# Designing an antibody Fv against a halobacterial output domain

Our target is a Halobacterial output domain-containing protein, from Halobacteria.

Here is its sequence: MSMRVIDAIAAELDIDPLELDTPLFEVINPEALDRLFRDDVDCTVSFAYDDYEVTVSNDGTVTVDGSTYRP

And here is the starting Fv, numbered sequentially along each chain: VH: QVQLQQSGGGLVQPGGSMKIFCAASGFTSGYYPMDWVRQSPEKGLEWVAEIRRGTYSIETYYAESVKGRFTITRDDSKSRMSLQMNSLRAEDTGIYYCSGKKKGVKYWGQGTTVTVSS VL: DIQLTQTPLSLPVSLGDQASISCRSSQSLSSSSSLKSIHWYLQKPGQSPKLLIYKLSKRVSGVPDRFSGSGSGTDFTLKISSVEAEDLGVYFCSQEVTDPTFGGGTKLEIK

Computed backbone of the complex, before any changes:
């Protein structure tokens, strides 16, 4: 899940994932995010990454400020 | 600064094949998503396919109406996307637009006409 | 998939009129992320569609402030406060909450 979030943010910013200025772990715990979605929990998580609103859904869909990045 | 230049298209018989192309400039990475959207008088604007790059994979997505017949590919070394269209049907006739998204803004190419007719 | 129904299909106006174009979604869109998935395009004759309003209400650079977008739930609106000749053409709403879909279009034309 956390890699999908990184890929979605990088796509939205038009930047290489390795060149993101704000690491994901400074915003949300990547391991907790990964564990939350491992067991088919019916949930949606929302958080801010810089000026962007990021959402993660249990089906693996990520949105970054309304742009949808499906599994 | 963002520009999408399309090429290919034309007349093809039902059951035939065609490949169309889209060259993109003004993007700073290869990670932005690219799409094909087609337009016809009967169906209006209809999303066809999407391609994007992840860290470990290339992700492709297709509308149900084209799945199994169309293949979207992307050559990052040439900043070019293509759509291979096989088993073409009359209902595939339309103007095909490529698009690329940057920071929520979608940019469109000029359109390529594909006509499937006997 | 989420269907978008636009009304009216044709909107005849005089230059300087206020115009209002409606887009109704088949599913309620009330979260911040789903609302940011709503966009508006203008297609002039012989041209490709061009993005006009994105993320519900944001104008693309160069779009005049006479254009505004709003809405929530199932009802979304594009307003033009004073129609100019360059505004004529076909307007489309779109969503990308799911696989992208587009409204059927609204033709803005002179009476």
């Amino acid at each position: 899940m956390s890699m999908r979030v990184i890929d979605a943010i990088a796509a939205e910013l038009d930047i290489d994932p390795l060149e993101l200025d704000t690491p994901l772990f400074e915003v949300i715990n990547p391991e907790a995010l990964d564990r939350l979605f491992r067991d088919d929990v019916d949930c949606t998580v929302s958080f801010a990454y810089d000026d962007y609103e990021v959402t993660v859904s249990n089906d693996g869909t990520v949105t970054v400020d309304g742009s949808t990045y499906r599994p | 600064q963002v520009q999408l230049q399309q090429s290919g298209g034309g007349l093809v018989q039902p059951g035939g094949s065609m490949k169309i192309f889209c060259a993109a400039s003004g993007f700073t990475s290869g990670y932005y998503p690219m799409d094909w959207v087609r337009q016809s008088p009967e169906k209006g604007l209809e999303w066809v396919a999407e391609i994007r790059r992840g860290t470990y994979s290339i992700e492709t997505y297709y509308a149900e109406s084209v799945k199994g017949r169309f293949t979207i590919t992307r050559d990052d070394s040439k900043s070019r996307m293509s759509l291979q269209m096989n088993s073409l049907r009359a209902e595939d006739t339309g103007i095909y637009y490529c698009s690329g998204k940057k920071k929520g803004v979608k940019y469109w190419g000029q359109g390529t006409t594909v006509t499937v007719s006997s | 998939d989420i269907q978008l129904t636009q009304t009216p299909l044709s909107l005849p106006v005089s230059l300087g009129d206020q115009a209002s174009i409606s887009c109704r979604s088949s599913q309620s869109l009330s979260s911040s992320s789903s609302l940011k998935s709503i966009h508006w395009y203008l297609q002039k004759p012989g041209q490709s569609p061009k993005l006009l309003i994105y993320k519900l209400s944001k104008r693309v650079s160069g779009v005049p402030d006479r254009f505004s977008g709003s809405g929530s739930g199932t009802d979304f609106t594009l307003k033009i406060s004073s129609v100019e000749a360059e505004d004529l053409g076909v307007y489309f709403c779109s969503q990308e909450v799911t696989d992208p879909t587009f409204g059927g279009g609204t033709k803005l034309e002179i009476k």

All structures here are computed, so every effect on binding is a prediction, not a measurement.

## CDR-H2, CDR-H3 and the VL loops

We begin with VH G54->R, VH K101->Y and VL D99->Q, which together are predicted to destabilize the complex greatly. Originally, VH G54 grazes target D7, VH K101 hydrogen-bonds to target S67, and VL D99 forms a salt bridge with target R70. Neutral glutamine cannot preserve that charge pair, but the variant has no reliable placement, so the cause is uncertain. The starting design remains our parent sequence.

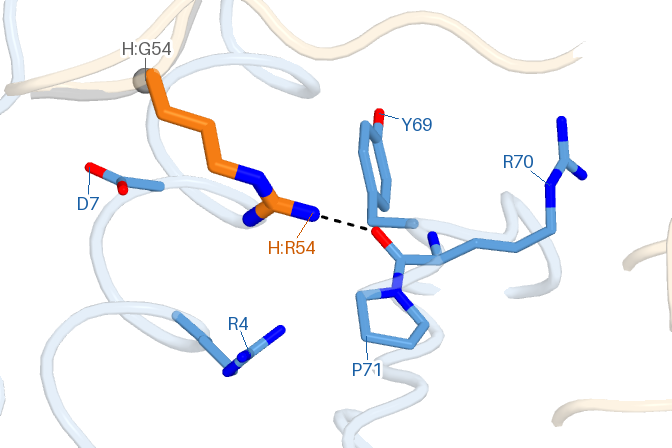
VH G54->R near target R4, D7 and R70, with the old side chain gray, the new one orange and target residues blue. The close-ups each come from a single predicted structure, whose polar contacts are dashed; the discussion ignores those that don't recur across predictions.

Step 2 pairs VH K102->R with VL S31->T and is predicted to stabilize the complex. Arginine keeps lysine's salt bridge to target D14 and also lies against that residue, plausibly thanks to its broad, flat guanidinium group. VL position 31 has no lasting contact before or after, though nearby VL S33 gains a hydrogen bond to target T63. Either substitution could contribute, and both enter the parent sequence.

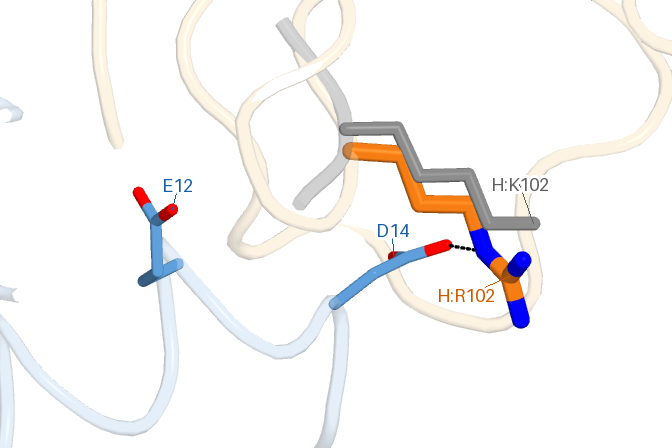
VH K102->R beside target E12 and D14.

For step 3, VH G54->S with VL K36->R, the prediction is strong destabilization. The serine sits more closely against target D7, and the arginine retains lysine's salt bridges to target E53 and D65. Those local contacts hardly explain the result. The cost may lie elsewhere, as VH P33 leaves target A11 and VH Y56 leaves target M3. We keep neither substitution.

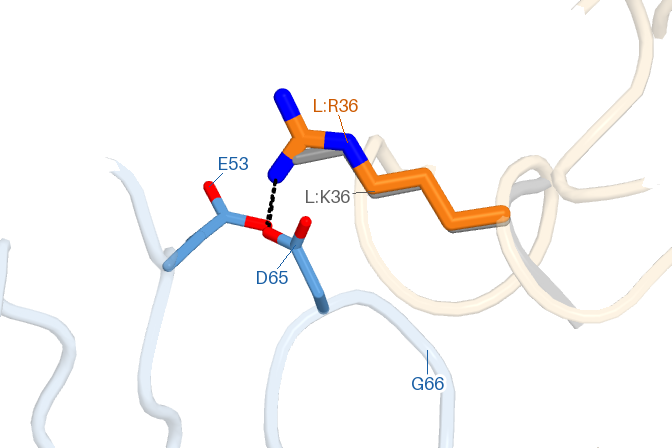
VL K36->R with target E53, D65 and G66.

Step 4 brings VH K101->N and VL D99->E, and the modelled complex is greatly destabilized. At stake are the hydrogen bond to target S67 and the salt bridge to target R70. Glutamate preserves the negative charge, while asparagine gives up lysine's charge and reach, but without a trustworthy pose we cannot see what survives. The parent sequence stands.

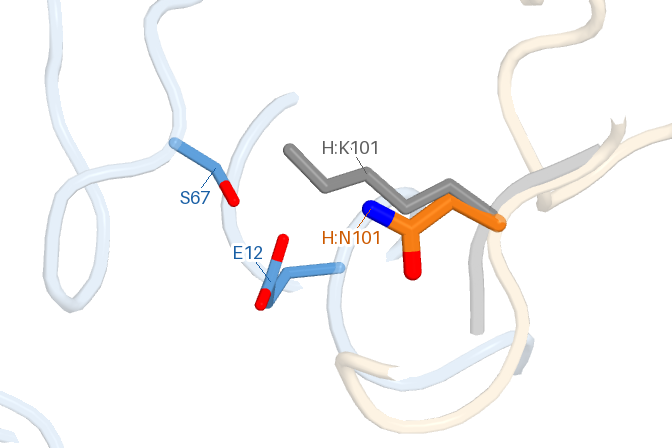
VH K101->N overlaid on the parent's pose, near target E12 and S67.

## CDR-H1 and the surface around target S67

In step 5, VH S29->G and VH Y31->F are predicted to destabilize the complex sharply. Phenylalanine still rests against target D16 and P17, and adds I15. Glycine holds target D14 through its backbone, but loses serine's packing and its hydrogen bond to target I15. A missing hydroxyl or a more flexible loop could be responsible, and both substitutions are dropped.

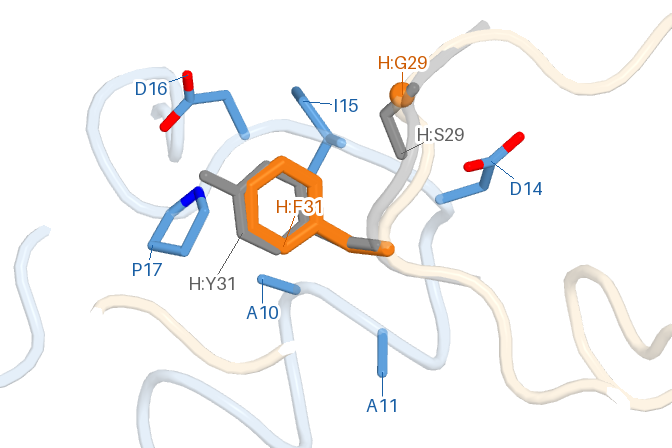
VH Y31->F and VH S29->G along target D14 to P17.

Step 6 combines VH K101->Q, VL S33->T and VL S37->A, with a large predicted loss of stability. The glutamine hydrogen-bonds to target E12 as well as S67, though it carries no charge. VL position 33 trades its hydrogen bond to target T63 for simple packing, and the alanine lacks serine's bond to the backbone of target G66. Losing these polar interactions may matter; nothing carries forward.

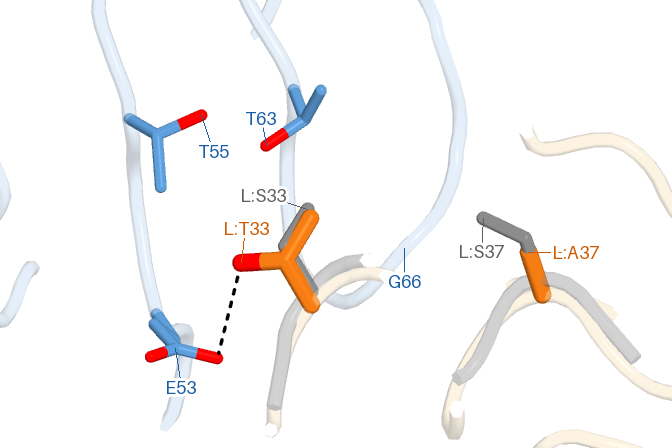
VL S33->T and VL S37->A near target T63 and G66.

VH K101->D and VL D99->V make up step 7, which is expected to destabilize the complex severely and is discarded. No dependable pose emerges. Chemically, an acid replaces the lysine that bonded to target S67, close to acidic target E12, while valine cannot form the salt bridge to target R70. Either could hurt.

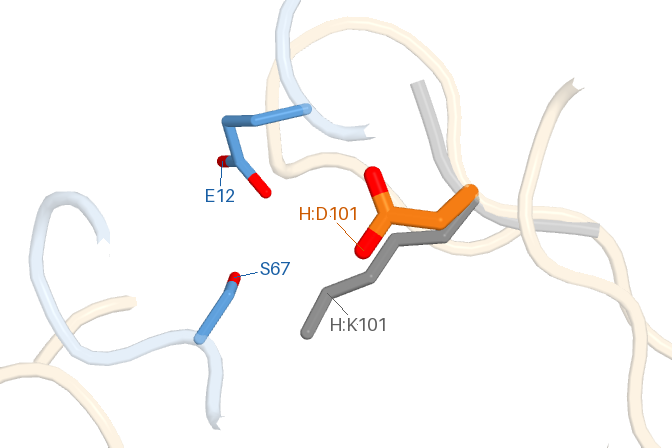
VH K101->D superimposed on the parent's pose, with target E12 and S67.

## The VH loops and the target helix

Step 8 introduces VH Y31->M, VH G54->R and VL S32->V, and the computed complex is far less stable. We remove the ring that covered target D16 and P17, crowd the space beside target D7, and lose the serine that bonded to target E53. The new contacts cannot be read with confidence, and we return to the parent sequence.

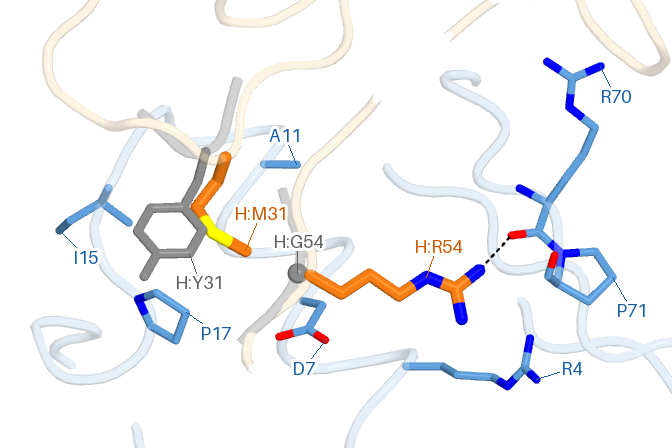
VH Y31->M and VH G54->R among target D7, I15, P17 and R70.

With VH R52->Y, VH G54->L and VL S32->P, step 9 is predicted to destabilize the complex greatly. In the parent, VH R52 leans on target Y69 and bonds to the backbone of target R70, while VL S32 bonds to target E53. Proline cannot donate that bond, and leucine adds bulk near target D7. The variant's placement is too uncertain to say more, and it is set aside.

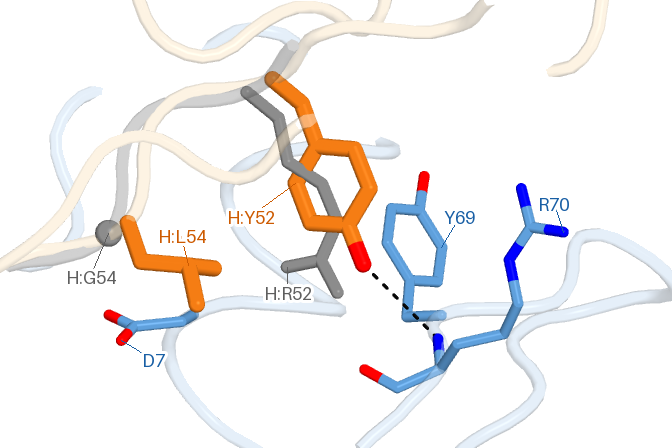
VH R52->Y and VH G54->L with target D7, Y69 and R70.

Step 10, VH F27->H plus VH G104->K, gives a strong predicted destabilization. Histidine fails to maintain phenylalanine's contact with target D14. The new lysine finds a salt bridge to target D65, but the backbone hydrogen bonds from VH positions 103 and 104 to target E12 disappear. New charge pairs apparently do not make up for these losses, so the parent sequence stays.

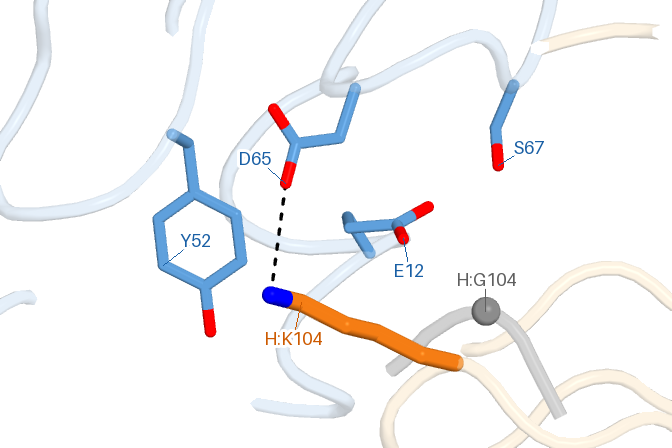
VH G104->K near target E12, D65 and S67.

In step 11 we have VH F27->Y, VH P33->G and VH Y56->R, and predicted stability falls steeply. The original residues rest against target D14, A11 and M3, respectively. Glycine could loosen CDR-H1, and arginine may suit methionine less well than a ring does, but there is no credible pose to check. None is retained.

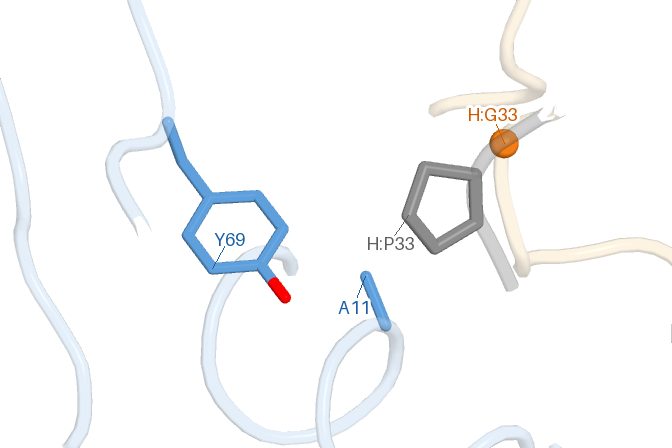
VH P33->G beside target A11 and Y69.

Step 12 tries VH P33->Y with VH T55->K and is predicted to destabilize the complex, though less severely. Where proline sat against target A11, tyrosine only brushes the surface. Lysine keeps the backbone hydrogen bond to target D7, but loses threonine's side-chain bond to it and the contact with target M3. VH S29 also stops bonding to target D14, suggesting a shifted fit. We leave this pair behind.

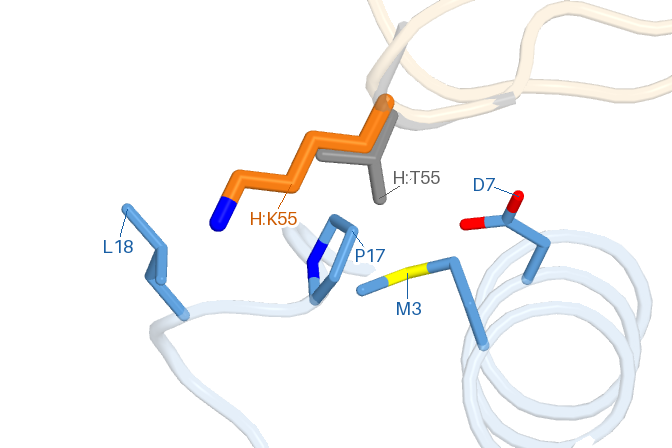
VH T55->K with target M3, D7, P17 and L18.

VH Y31->R, VH G54->I and VH T55->L come together in step 13, greatly destabilizing the modelled complex. The ring over target D16 and P17 is gone, and hydrophobic side chains replace the glycine and the hydrogen-bonding threonine next to target D7. That seems a poor match for an aspartate, although the binding geometry is unresolved. The parent sequence is unchanged.

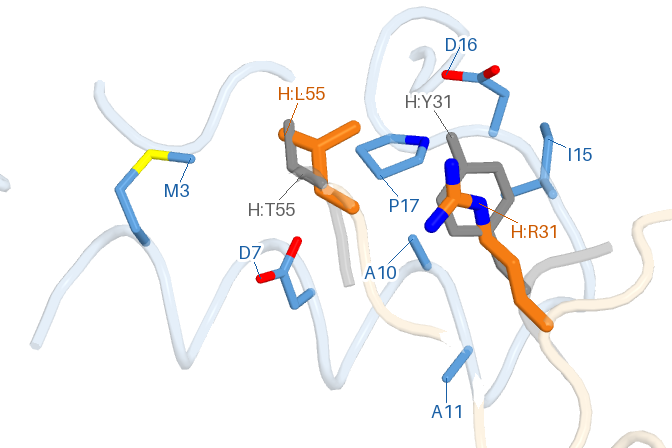
VH Y31->R and VH T55->L near target M3, D7, D16 and P17.

Step 14 joins VH F27->Y to VH R52->N, for a large predicted destabilization. Tyrosine meets target D14 as phenylalanine did. Asparagine, however, merely skims target R70, losing arginine's backbone-directed hydrogen bond there and its contact with target Y69. It may be too short, though CDR-H1 also loses contacts with target D14 and I15. Neither substitution is kept.

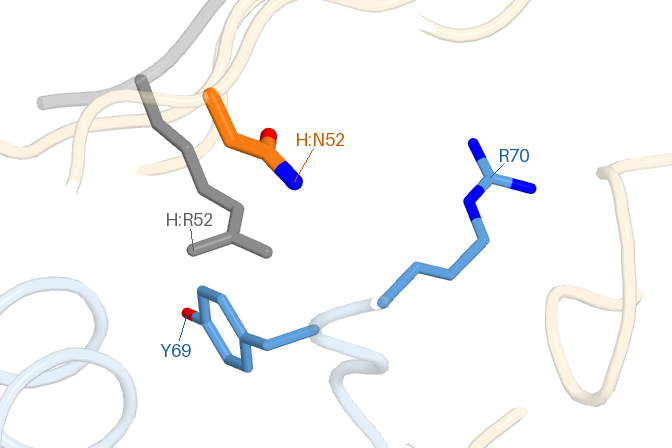
VH R52->N next to target Y69 and R70.

Step 15 combines VH R52->W, VH G54->R and VL L35->N, and is predicted to stabilize the complex. Tryptophan keeps the contact with target Y69 and spreads across the target helix at D7, A8 and A11. It gives up the hydrogen bond to the backbone of target R70, but the new VH R54 supplies one, reaching target P71 too and lying against D7, despite the like charge of target R4 nearby.

VL N35 makes no persistent contact, while VL K55 gains a salt bridge to target E12. Recall that VH G54->R also appears in steps 1 and 8. Perhaps it fits only once the neighbouring VH R52 is gone, though no variant isolates that effect. All three substitutions join the parent sequence.

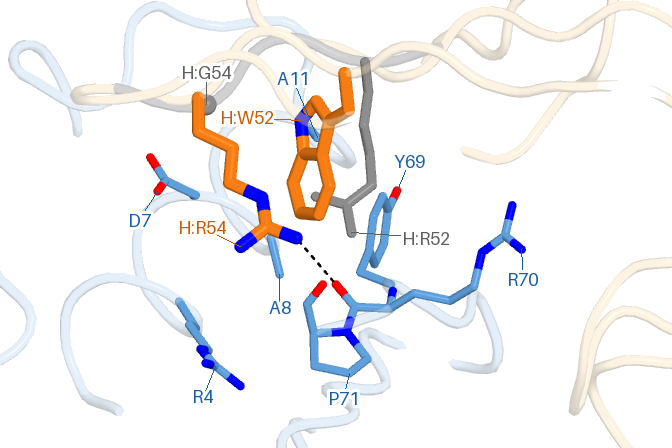
VH R52->W and VH G54->R with target D7, A8, A11 and Y69 to P71.

For VH T28->Y and VH R54->H, our step 16, the computed complex is strongly destabilized. Tyrosine loses threonine's backbone and side-chain hydrogen bonds to target D14. Histidine still touches target D7 but no longer bonds to the backbone of target R70 and P71, presumably for lack of reach. Either loss could dominate, and we keep the parent sequence.

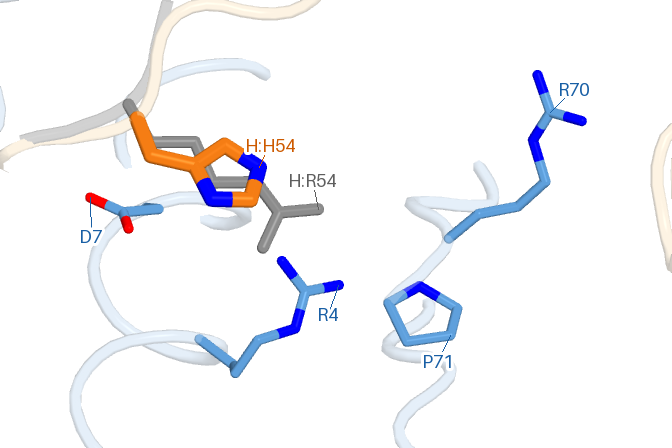
VH R54->H among target R4, D7, R70 and P71.

## Around target D65 and D14

Step 17 makes VH F27->Y, VH Y56->E and VL K36->E, which are predicted to stabilize the complex. Tyrosine preserves the contact with target D14, while the glutamates give up contacts with target M3 and D65, respectively. None of that explains a gain. However, VL T31 now hydrogen-bonds to target T63 and G66, so CDR-L1 may have settled more favorably. We carry all three forward.

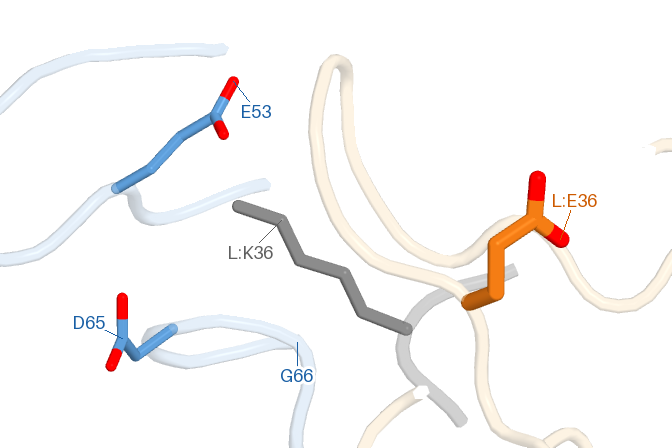
VL K36->E near target E53, D65 and G66.

In step 18, VH G26->D, VH Y31->K and VH D35->H are expected to destabilize the complex greatly. VH positions 26 and 35 lose their faint contacts with target D14 and R70, and lysine covers target P17 but not D16. VH Y27 and the backbone of VH T28 also release target D14, possibly because the new aspartate repels it. These substitutions are dropped.

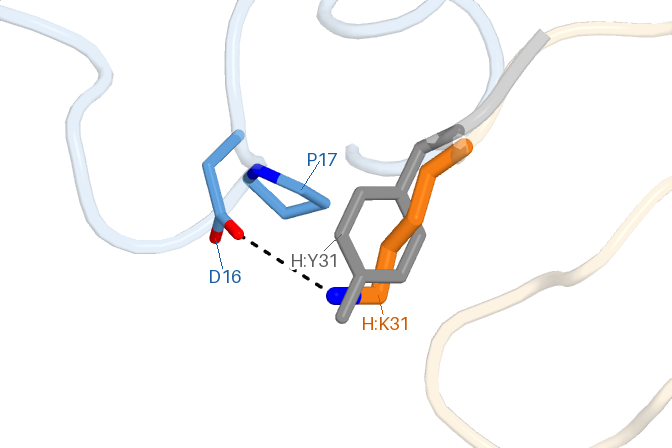
VH Y31->K beside target D16 and P17.

## The interface as a whole

The best design is the one from step 17, predicted to form a far more stable complex than the start. It carries F27->Y, R52->W, G54->R, Y56->E and K102->R in VH, and S31->T, L35->N and K36->E in VL.

Here is its sequence: VH: QVQLQQSGGGLVQPGGSMKIFCAASGYTSGYYPMDWVRQSPEKGLEWVAEIWRRTESIETYYAESVKGRFTITRDDSKSRMSLQMNSLRAEDTGIYYCSGKRKGVKYWGQGTTVTVSS VL: DIQLTQTPLSLPVSLGDQASISCRSSQSLSTSSSNESIHWYLQKPGQSPKLLIYKLSKRVSGVPDRFSGSGSGTDFTLKISSVEAEDLGVYFCSQEVTDPTFGGGTKLEIK

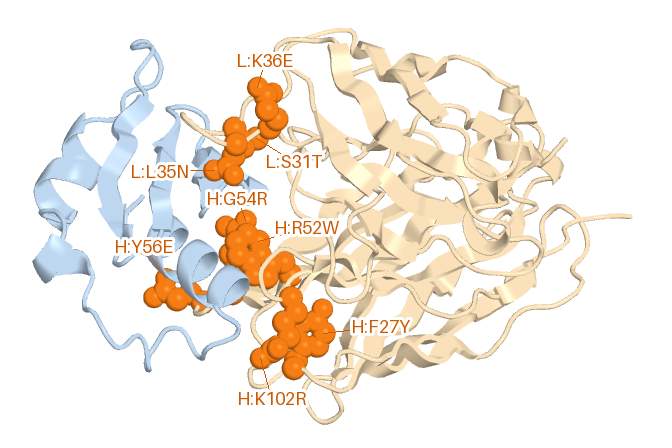
The final complex, with the target pale blue, the binder pale orange and side chains that differ from the start as orange spheres.

So what does this target want? Around target D14, the predictions favor small hydroxyl side chains at VH 28 and 29, aromatic rings at VH 27 and 31, and arginine at VH 102. Between the target's helix and tail, they favor a broad aromatic at VH 52 together with a long hydrogen-bond donor at VH 54, and threonine at VH 55 for target M3 and D7. Target R70 pairs with acids at VH 50 and VL 99, target E12 with VL K55 and the backbone of VH G104, and target E53, T63 and G66 with small polar residues at VL 31 to 33.

The predictions disfavor combinations that replace VH Y31, P33, T55 or K101, shorten VH 52, or strip VH T28 of its hydrogen bonds to target D14. Since substitutions always arrive in groups here, take these as preferences that depend on their neighbours.